# Shaping a nanobody against a Streptomyces ASCH domain protein

The target, an ASCH domain-containing protein from Streptomyces, or possibly one domain of it: MNSQSLFFHRDYLDAVRSGRKTTTVRFRDPVEMGPVSLVFELDEDVTVPGVVTQVTGKTVAQLSEEDARADGFRDLAELQDRLRYHYPRLTPADAVTIVHFRPAP

The starting binder, a 117-residue nanobody: QVQLVESGGGLVQPGGSLRLSCAASRSDLRFSSVGWYRQAPGKERESVASHFVGRDPTYADSVKGRFTISRDNAKNTVYLQMNSLKPEDTAVYYCTTINRFKNEESWGQGTQVTVSS

Folding the sequences together gives this model.
């Protein structure tokens, strides 16, 4: 069993814990199904145990409104803006991974 | 703002070796995925080696067994050991990092590797 982590900006802690954010869209961040540490960037990093329940591939062009809402955003435009901010060279044809996860009880 | 400075490129004969270094400043590589890309004249940039956070390194098929990516987190430095060099390896080599907390990708300016007799 490989130890793996998903790293998040601090603003997502509440959304993840509440179940509003059940996926994360990743670029060049390999993830496998199974146990995962959900790590949030705070003054002292907060680690929440979790599980990856599904991993699906899409191109950026294939992202949908439903993908955005599961990722914790209001709509696809907000998700797209966030992706452009983090990856200015990302194109619609680039492959991304939709990682489904939840906190472990 | 992360700054990446590559070094160690140069002219080498076929069959030779080079070790590229990439010094990162204002960055903490412990939480970064790192990689090397190369671009030959008239060709698209291609991934050579990647070392994602928490994973084993991966390599392009064309360099497997000849190239090794490594990092020294104490020196905040990424390396690419290149052995058994071929003329086809001639390219500008770029170091890249992605900080996984900030999800920000950074690139160096590149270092030239030329393999010629």
């Amino acid at each position: 069993m490989n130890s793996q982590s998903l790293f998040f900006h601090r603003d997502y802690l509440d959304a993840v814990r509440s179940g509003r954010k059940t996926t994360t869209v990743r670029f060049r961040d390999p993830v496998e199904m199974g146990p995962v540490s959900l790590v949030f960037e705070l003054d002292e990093d907060v680690t929440v145990p979790g599980v990856v329940t599904q991993v699906t591939g899409k191109t950026v062009a294939q992202l949908s409104e439903e993908d955005a809402r599961a990722d914790g955003f209001r709509d696809l435009a907000e998700l797209q803006d966030r992706l452009r901010y983090h990856y200015p060279r990302l194109t619609p044809a680039d492959a991304v991974t939709i990682v489904h996860f939840r906190p472990a009880p | 703002q992360v700054q990446l400075v590559e070094s160690g490129g140069g002219l080498v004969q076929p069959g030779g070796s080079l070790r590229l270094s990439c010094a990162a400043s204002r960055s903490d590589l412990r939480f970064s995925s790192v990689g090397w890309y190369r671009q030959a004249p008239g060709k698209e940039r291609e991934s050579v080696a990647s070392h994602f956070v928490g994973r084993d390194p991966t390599y392009a098929d064309s360099v497997k067994g000849r190239f090794t990516i490594s990092r020294d987190n104490a020196k905040n430095t990424v390396y690419l050991q290149m052995n058994s060099l071929k003329p086809e390896d001639t390219a500008v080599y770029y170091c890249t990092t992605i900080n996984r907390f900030k999800n920000e990708e950074s690139w160096g300016q590149g270092t030239q590797v030329t393999v010629s007799s």

The site includes target strand residues F7 and V39 with nearby E41, a charge-rich stretch from R26 to E32, and a segment from H86 to R89. The nanobody meets it with its three binding loops, CDR1 to CDR3, and some framework. Numbering runs sequentially along each chain and follows no antibody scheme.

All structures and outcomes here are computed predictions, unverified by experiment. Each round makes one or more substitutions in the best design so far, called the incumbent.

## CDR3 and the aromatic contacts

Round 1. Following R100→M in CDR3, how does the binder compare with the starting design?

Result: It is predicted to bind worse. Binder R100 forms a salt bridge with target D29, lies against target F7, and hydrogen-bonds to the target's Y87 and R28 backbone. Methionine lacks both the charge and the hydrogen-bond donors, which probably explains the loss, although the variant cannot be placed reliably.

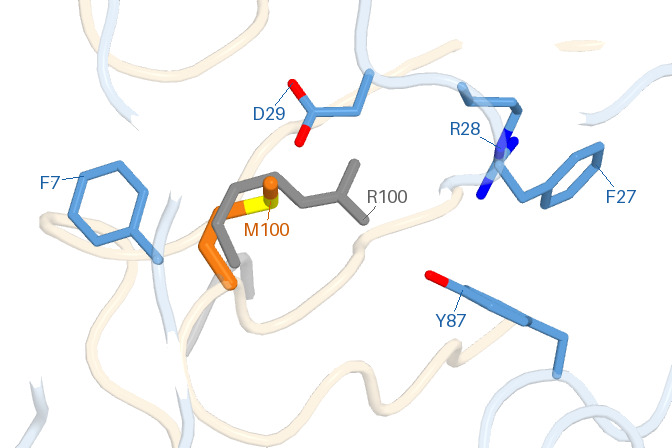
R100→M, with the old side chain in gray, the new one in orange, and target F7, R28, D29 and Y87 in blue. Here and below, any dashes link polar atoms that lie close in one sampled model; only those that persist from model to model count as bonds in the text.

Round 2. Does the variant with F31→L in CDR1 and F52→I in CDR2 retain less affinity than the incumbent?

Result: Yes, its predicted affinity is far lower. Binder F31 rests on target F7, and binder F52 on target R28 and P30. Smaller, branched side chains may not replace those flat rings, but no dependable structure emerges to show which loss matters.

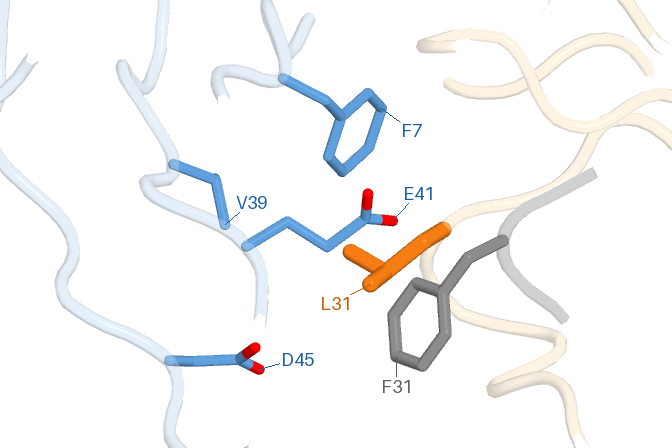
F31→L, shown with target F7, V39, E41 and D45.

Round 3. True or false: F31→Y, together with R100→K and F101→L in CDR3, would favor binding.

Result: False; the set is predicted to disfavor it, and the starting design stays. The new contacts are uncertain. Lysine keeps the charge facing target D29 but lacks arginine's broad hydrogen-bonding head, while leucine offers target F7 and V39 less surface. Either change, or the added hydroxyl at binder position 31, could be responsible.

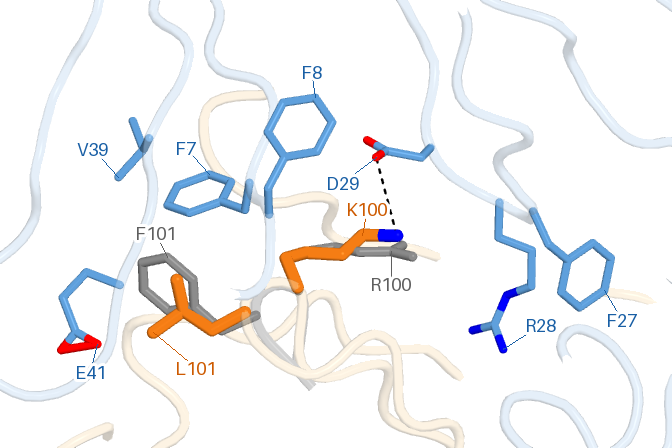
R100→K and F101→L among target F7, D29, V39 and E41.

Round 4. With F101→R alone, how does binding compare with the incumbent's?

Result: It is predicted to be far better, and this becomes the incumbent. Binder F101 lies across target F7, V39 and E41. Arginine keeps the F7 contact and adds a salt bridge to target D45, a plausible source of the gain. Neighbors adjust too: binder N103 gains a hydrogen bond to the target's F7 backbone and binder I98 reaches target F27, while binder F31 and V53 leave target F7.

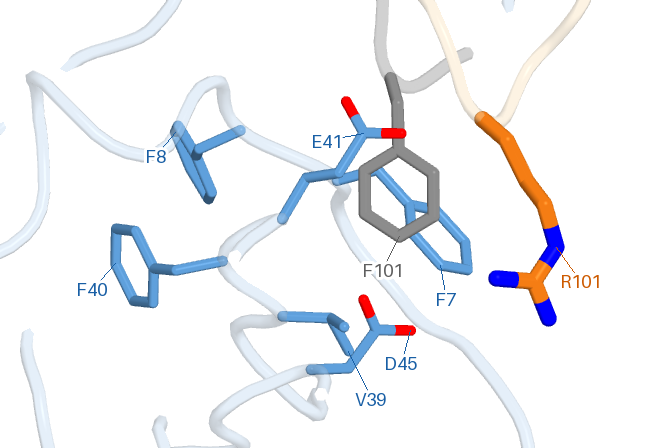
F101→R beside target F7, V39, E41 and D45.

## Around target R26, R28 and H86

Round 5. Does the variant with S33→T in CDR1 and N103→Q in CDR3 hold less affinity than the incumbent?

Result: No, it is predicted to hold more, and both substitutions carry forward. Binder S33 only grazes target R28, whereas threonine rests against it and hydrogen-bonds to its backbone. The longer binder Q103 keeps hydrogen bonds to target R26 and H86 and adds packing against R26, though it drops the bond to target F7. Either closer fit could account for the gain.

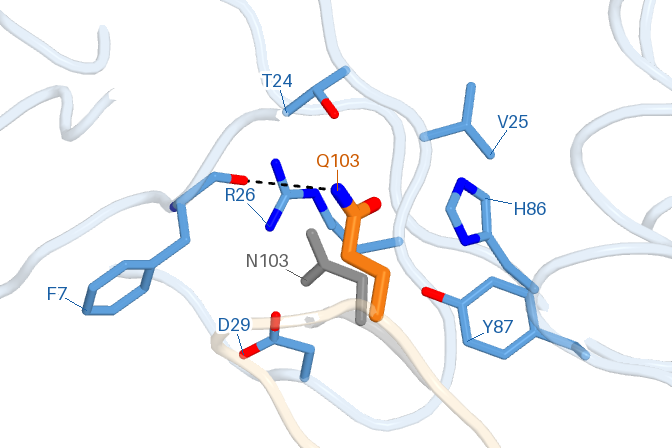
N103→Q near target F7, R26, H86 and Y87.

Round 6. True or false: T33→D, Q103→E and E104→T would improve on the incumbent's binding.

Result: False; predicted binding is far worse. Binder D33 gives up threonine's hold on target R28. Binder E103 gains a salt bridge to target R26, but both new carboxylates sit near target D29, so repulsion may outweigh that benefit. Binder position 104 only brushes target H86 before and after.

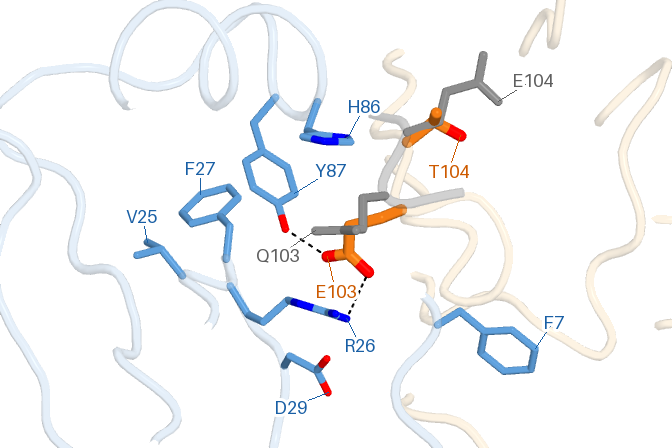
Q103→E and E104→T with target R26, D29, H86 and Y87.

Round 7. After T33→W, R101→M and Q103→E, how does the binder measure up to the incumbent?

Result: It is expected to bind far worse, and it finds no convincing position on the target. Tryptophan may be too bulky beside target R28, methionine cannot form the salt bridge to target D45, and glutamate again risks repelling target D29. These effects cannot be separated here.

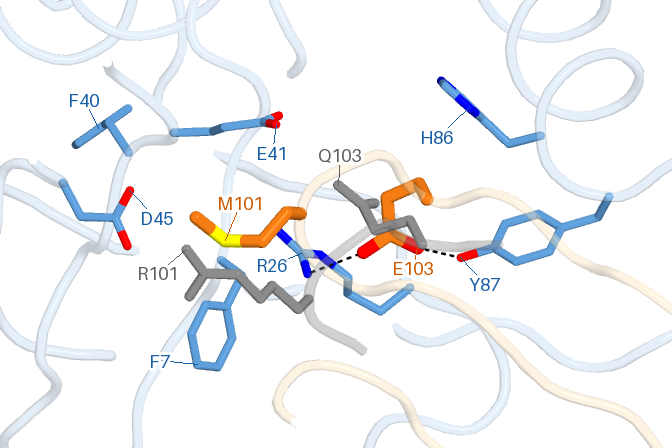
Q103→E and R101→M with target F7, R26, D45 and H86.

Round 8. Does a variant with G35→M in CDR1, F52→G in CDR2 and E105→N in CDR3 retain less affinity?

Result: Yes, modelled affinity falls, and the nanobody docks differently. In the incumbent, binder F52 covers target R28 and P30, while binder E105 runs along target H86 to R89. Now binder G52 and N105 scarcely reach the target, and binder M35 leans on target E32, whereas the glycine it replaces skims target R28. Removing a ring while adding bulk nearby may undermine the original fit.

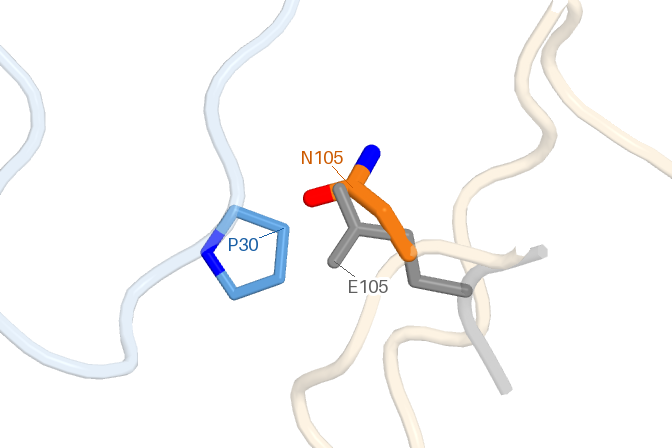
E105→N near target P30, with the old binder overlaid on the new pose.

Round 9. True or false: relative to the incumbent, R100→Y and Q103→Y would favor binding.

Result: False; they are predicted to disfavor it strongly. Binder R100 pairs with target D29, and binder Q103 fits against target R26 and H86. The tyrosines cannot be located with confidence, but they remove a positive charge and probably crowd a polar patch that accommodates flexible side chains.

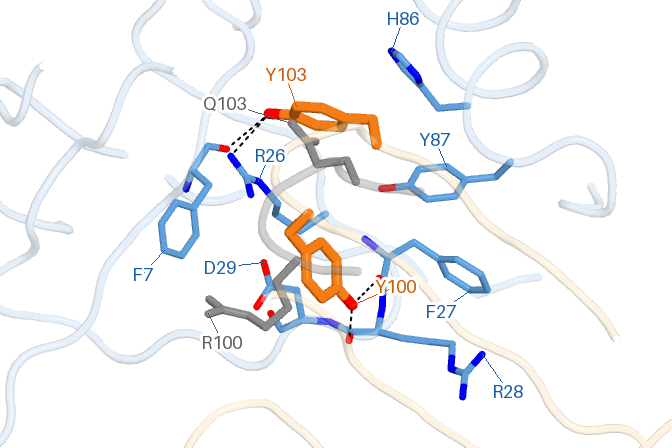
Q103→Y and R100→Y amid target R26, D29, H86 and Y87.

## CDR2 and the surface around target F7

Round 10. Following F52→N and R55→S in CDR2, how does the binder compare with the incumbent?

Result: Its computed binding is far worse. Binder N52 still touches target P30 but loses the ring's contact with target R28. Binder S55 makes no lasting contact, whereas arginine lies on target P30 and forms a salt bridge with target E32. The shorter side chains seem unable to span this loop.

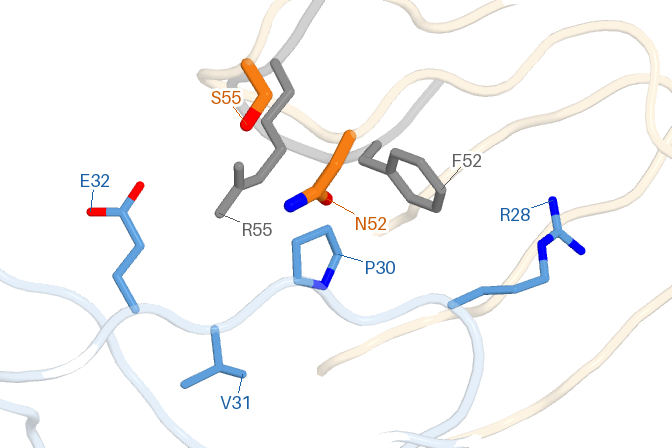
F52→N and R55→S facing target R28, P30, V31 and E32.

Round 11. Do G54→Y in CDR2 and R101→G in CDR3 leave the binder with less affinity?

Result: Yes, far less is predicted, with no trustworthy placement. Binder G54 has no stable target contact, so tyrosine's effect there is hard to read. Glycine at binder position 101 removes the side chain that meets target F7 and D45, and may also loosen CDR3.

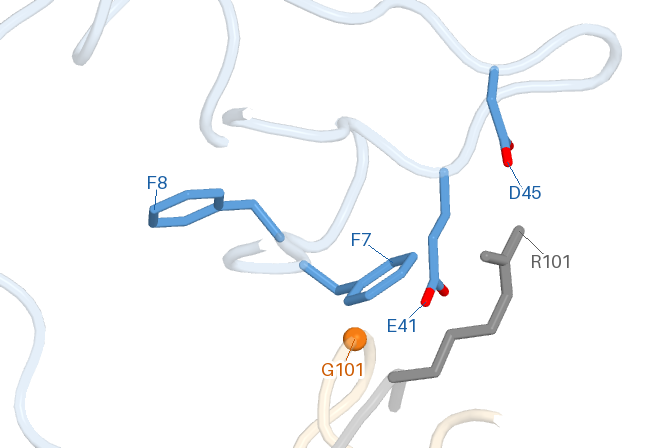
R101→G beside target F7, F8, E41 and D45.

Round 12. True or false: F52→Y, R55→E and R101→Y would strengthen binding.

Result: False; binding is expected to weaken greatly. Binder R55 and R101 pair with target E32 and D45, respectively. Reversing one charge and removing the other is a likely cause, although the new geometry is unresolved. The added hydroxyl at binder position 52 cannot be judged separately.

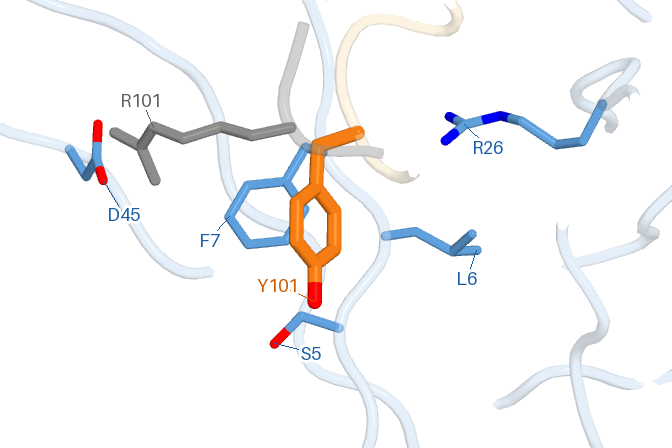
R101→Y with target S5, F7, R26 and D45, the variant overlaid on the earlier design's pose.

Round 13. With G54→N, R101→F and K102→R, how does the binder fare against the incumbent?

Result: It is predicted to bind better and becomes the incumbent. Unlike glycine, binder N54 touches target Q4 and hydrogen-bonds to the target's S5 backbone. The restored binder F101 gives up the bridge to target D45 but covers target F7, V39, F40 and E41, and bonds backbone to backbone with target H9.

Binder K102 hardly meets target H86, whereas R102 bonds to it through its own backbone and pairs with target E41, despite the nearby positive charge of target R10. Since arginine beats phenylalanine in round 4, the accompanying substitutions may supply the gain or change what suits position 101.

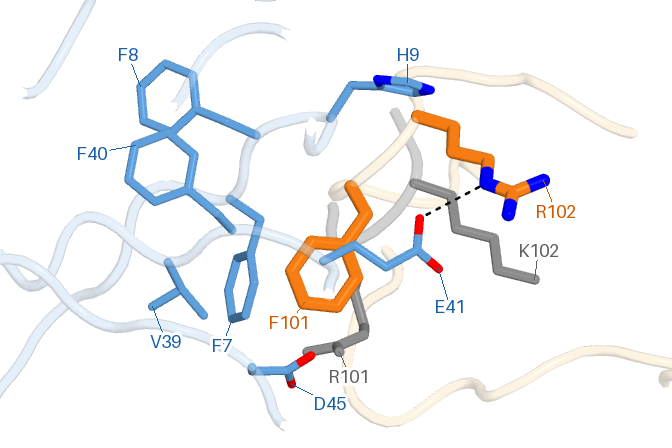
R101→F and K102→R with target F7, H9, V39, F40, E41 and D45.

## The flanks at target E32 and Y87

Round 14. Does the variant with N54→G, R55→S and Q103→N retain less affinity than the incumbent?

Result: Yes, far less by prediction. The incumbent's R55 stretches over target M1 and P30 to E32 and hydrogen-bonds to target Q4, while its Q103 links target F7, R26, H86 and Y87. Shortening both, and removing binder N54's side chain, plausibly breaks many of these links, though no reliable complex confirms it.

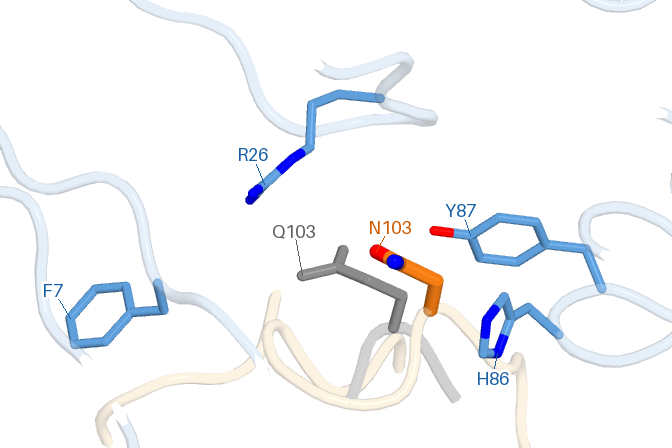
Q103→N with target F7, R26, H86 and Y87, the variant superposed on the earlier design's pose.

Round 15. True or false: F101→W and E105→G in CDR3 would favor binding.

Result: False; modelled binding is far weaker, and the arrangement is uncertain. Tryptophan may not fit where phenylalanine meets target F7 and V39. Glycine removes binder E105's side chain from beside target Y87, and its flexibility could unsettle the backbone bond to target H86.

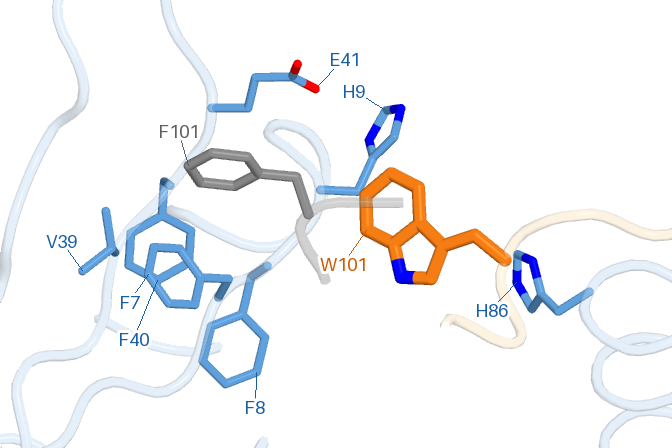
F101→W with target F7, H9, V39 and E41, the variant placed on the earlier design's pose.

Round 16. Following F31→Y and E105→L, how does binding compare with the incumbent's?

Result: It is predicted to be far worse. Binder L105 keeps glutamate's contacts with target H86 and Y87 and adds target F27. However, binder Y31 and V53 both lose target F7, and binder N54 leaves target Q4 and S5. Those losses may outweigh the contacts CDR3 gains, but neither substitution is tested alone.

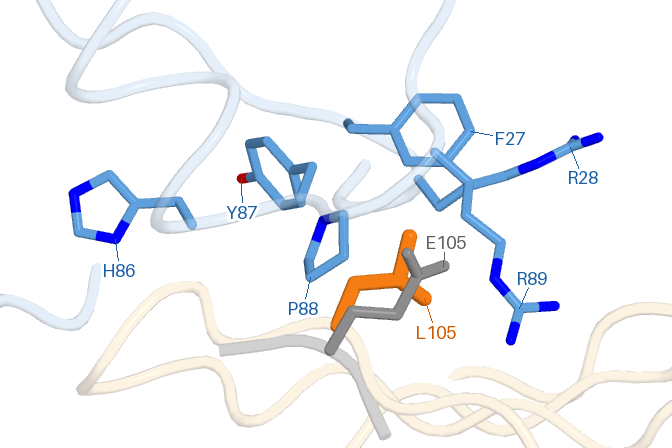
E105→L alongside target F27, H86, Y87 and R89.

Round 17. Does the variant with G35→K and R55→D hold less affinity than the incumbent?

Result: Yes, its expected affinity is far lower, and the incumbent stays. With no credible docked structure, the reasons are inferred from charge: lysine would sit near positive target R28, and aspartate would face negative target E32 in place of arginine's salt bridge.

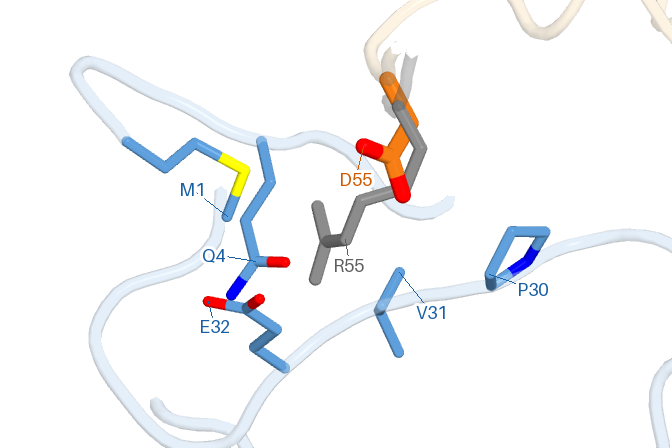
R55→D with target M1, Q4, P30 and E32, the variant overlaid on the earlier design's pose.

## The whole interface

The best design comes from round 13 and is predicted to bind far better than the start, with a confidently modelled interface. It carries S33→T, G54→N, K102→R and N103→Q, with position 101 back at phenylalanine.

Its sequence: QVQLVESGGGLVQPGGSLRLSCAASRSDLRFSTVGWYRQAPGKERESVASHFVNRDPTYADSVKGRFTISRDNAKNTVYLQMNSLKPEDTAVYYCTTINRFRQEESWGQGTQVTVSS

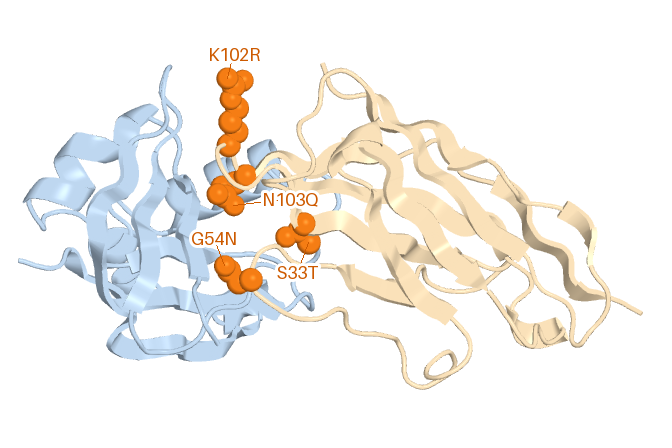
The final complex, with the target in pale blue, the binder in pale orange, and side chains that differ from the start as orange spheres.

The predictions favor long, positive side chains opposite the target's acids: binder R100 at target D29, binder R55 at target E32, and binder R102 at target E41. Of these, only R100 is tested alone. Binder position 101 should cover target F7, either as phenylalanine or as an arginine that also reaches target D45.

Around target R28, they favor the binder's F52 ring, a compact T33 and a small G35, with I98 packing alongside. Neutral amides suit binder positions 54 and 103, where they hydrogen-bond to the target backbone. Binder F31 on target F7 and binder E105 along target H86 and Y87 round out the contact.

The predictions discourage acids near target D29 or E32, shortened side chains at binder positions 52 and 55, and added bulk at 33, 35 or 103. These warnings come from combined substitutions, so they are firmer as a pattern than for any single residue.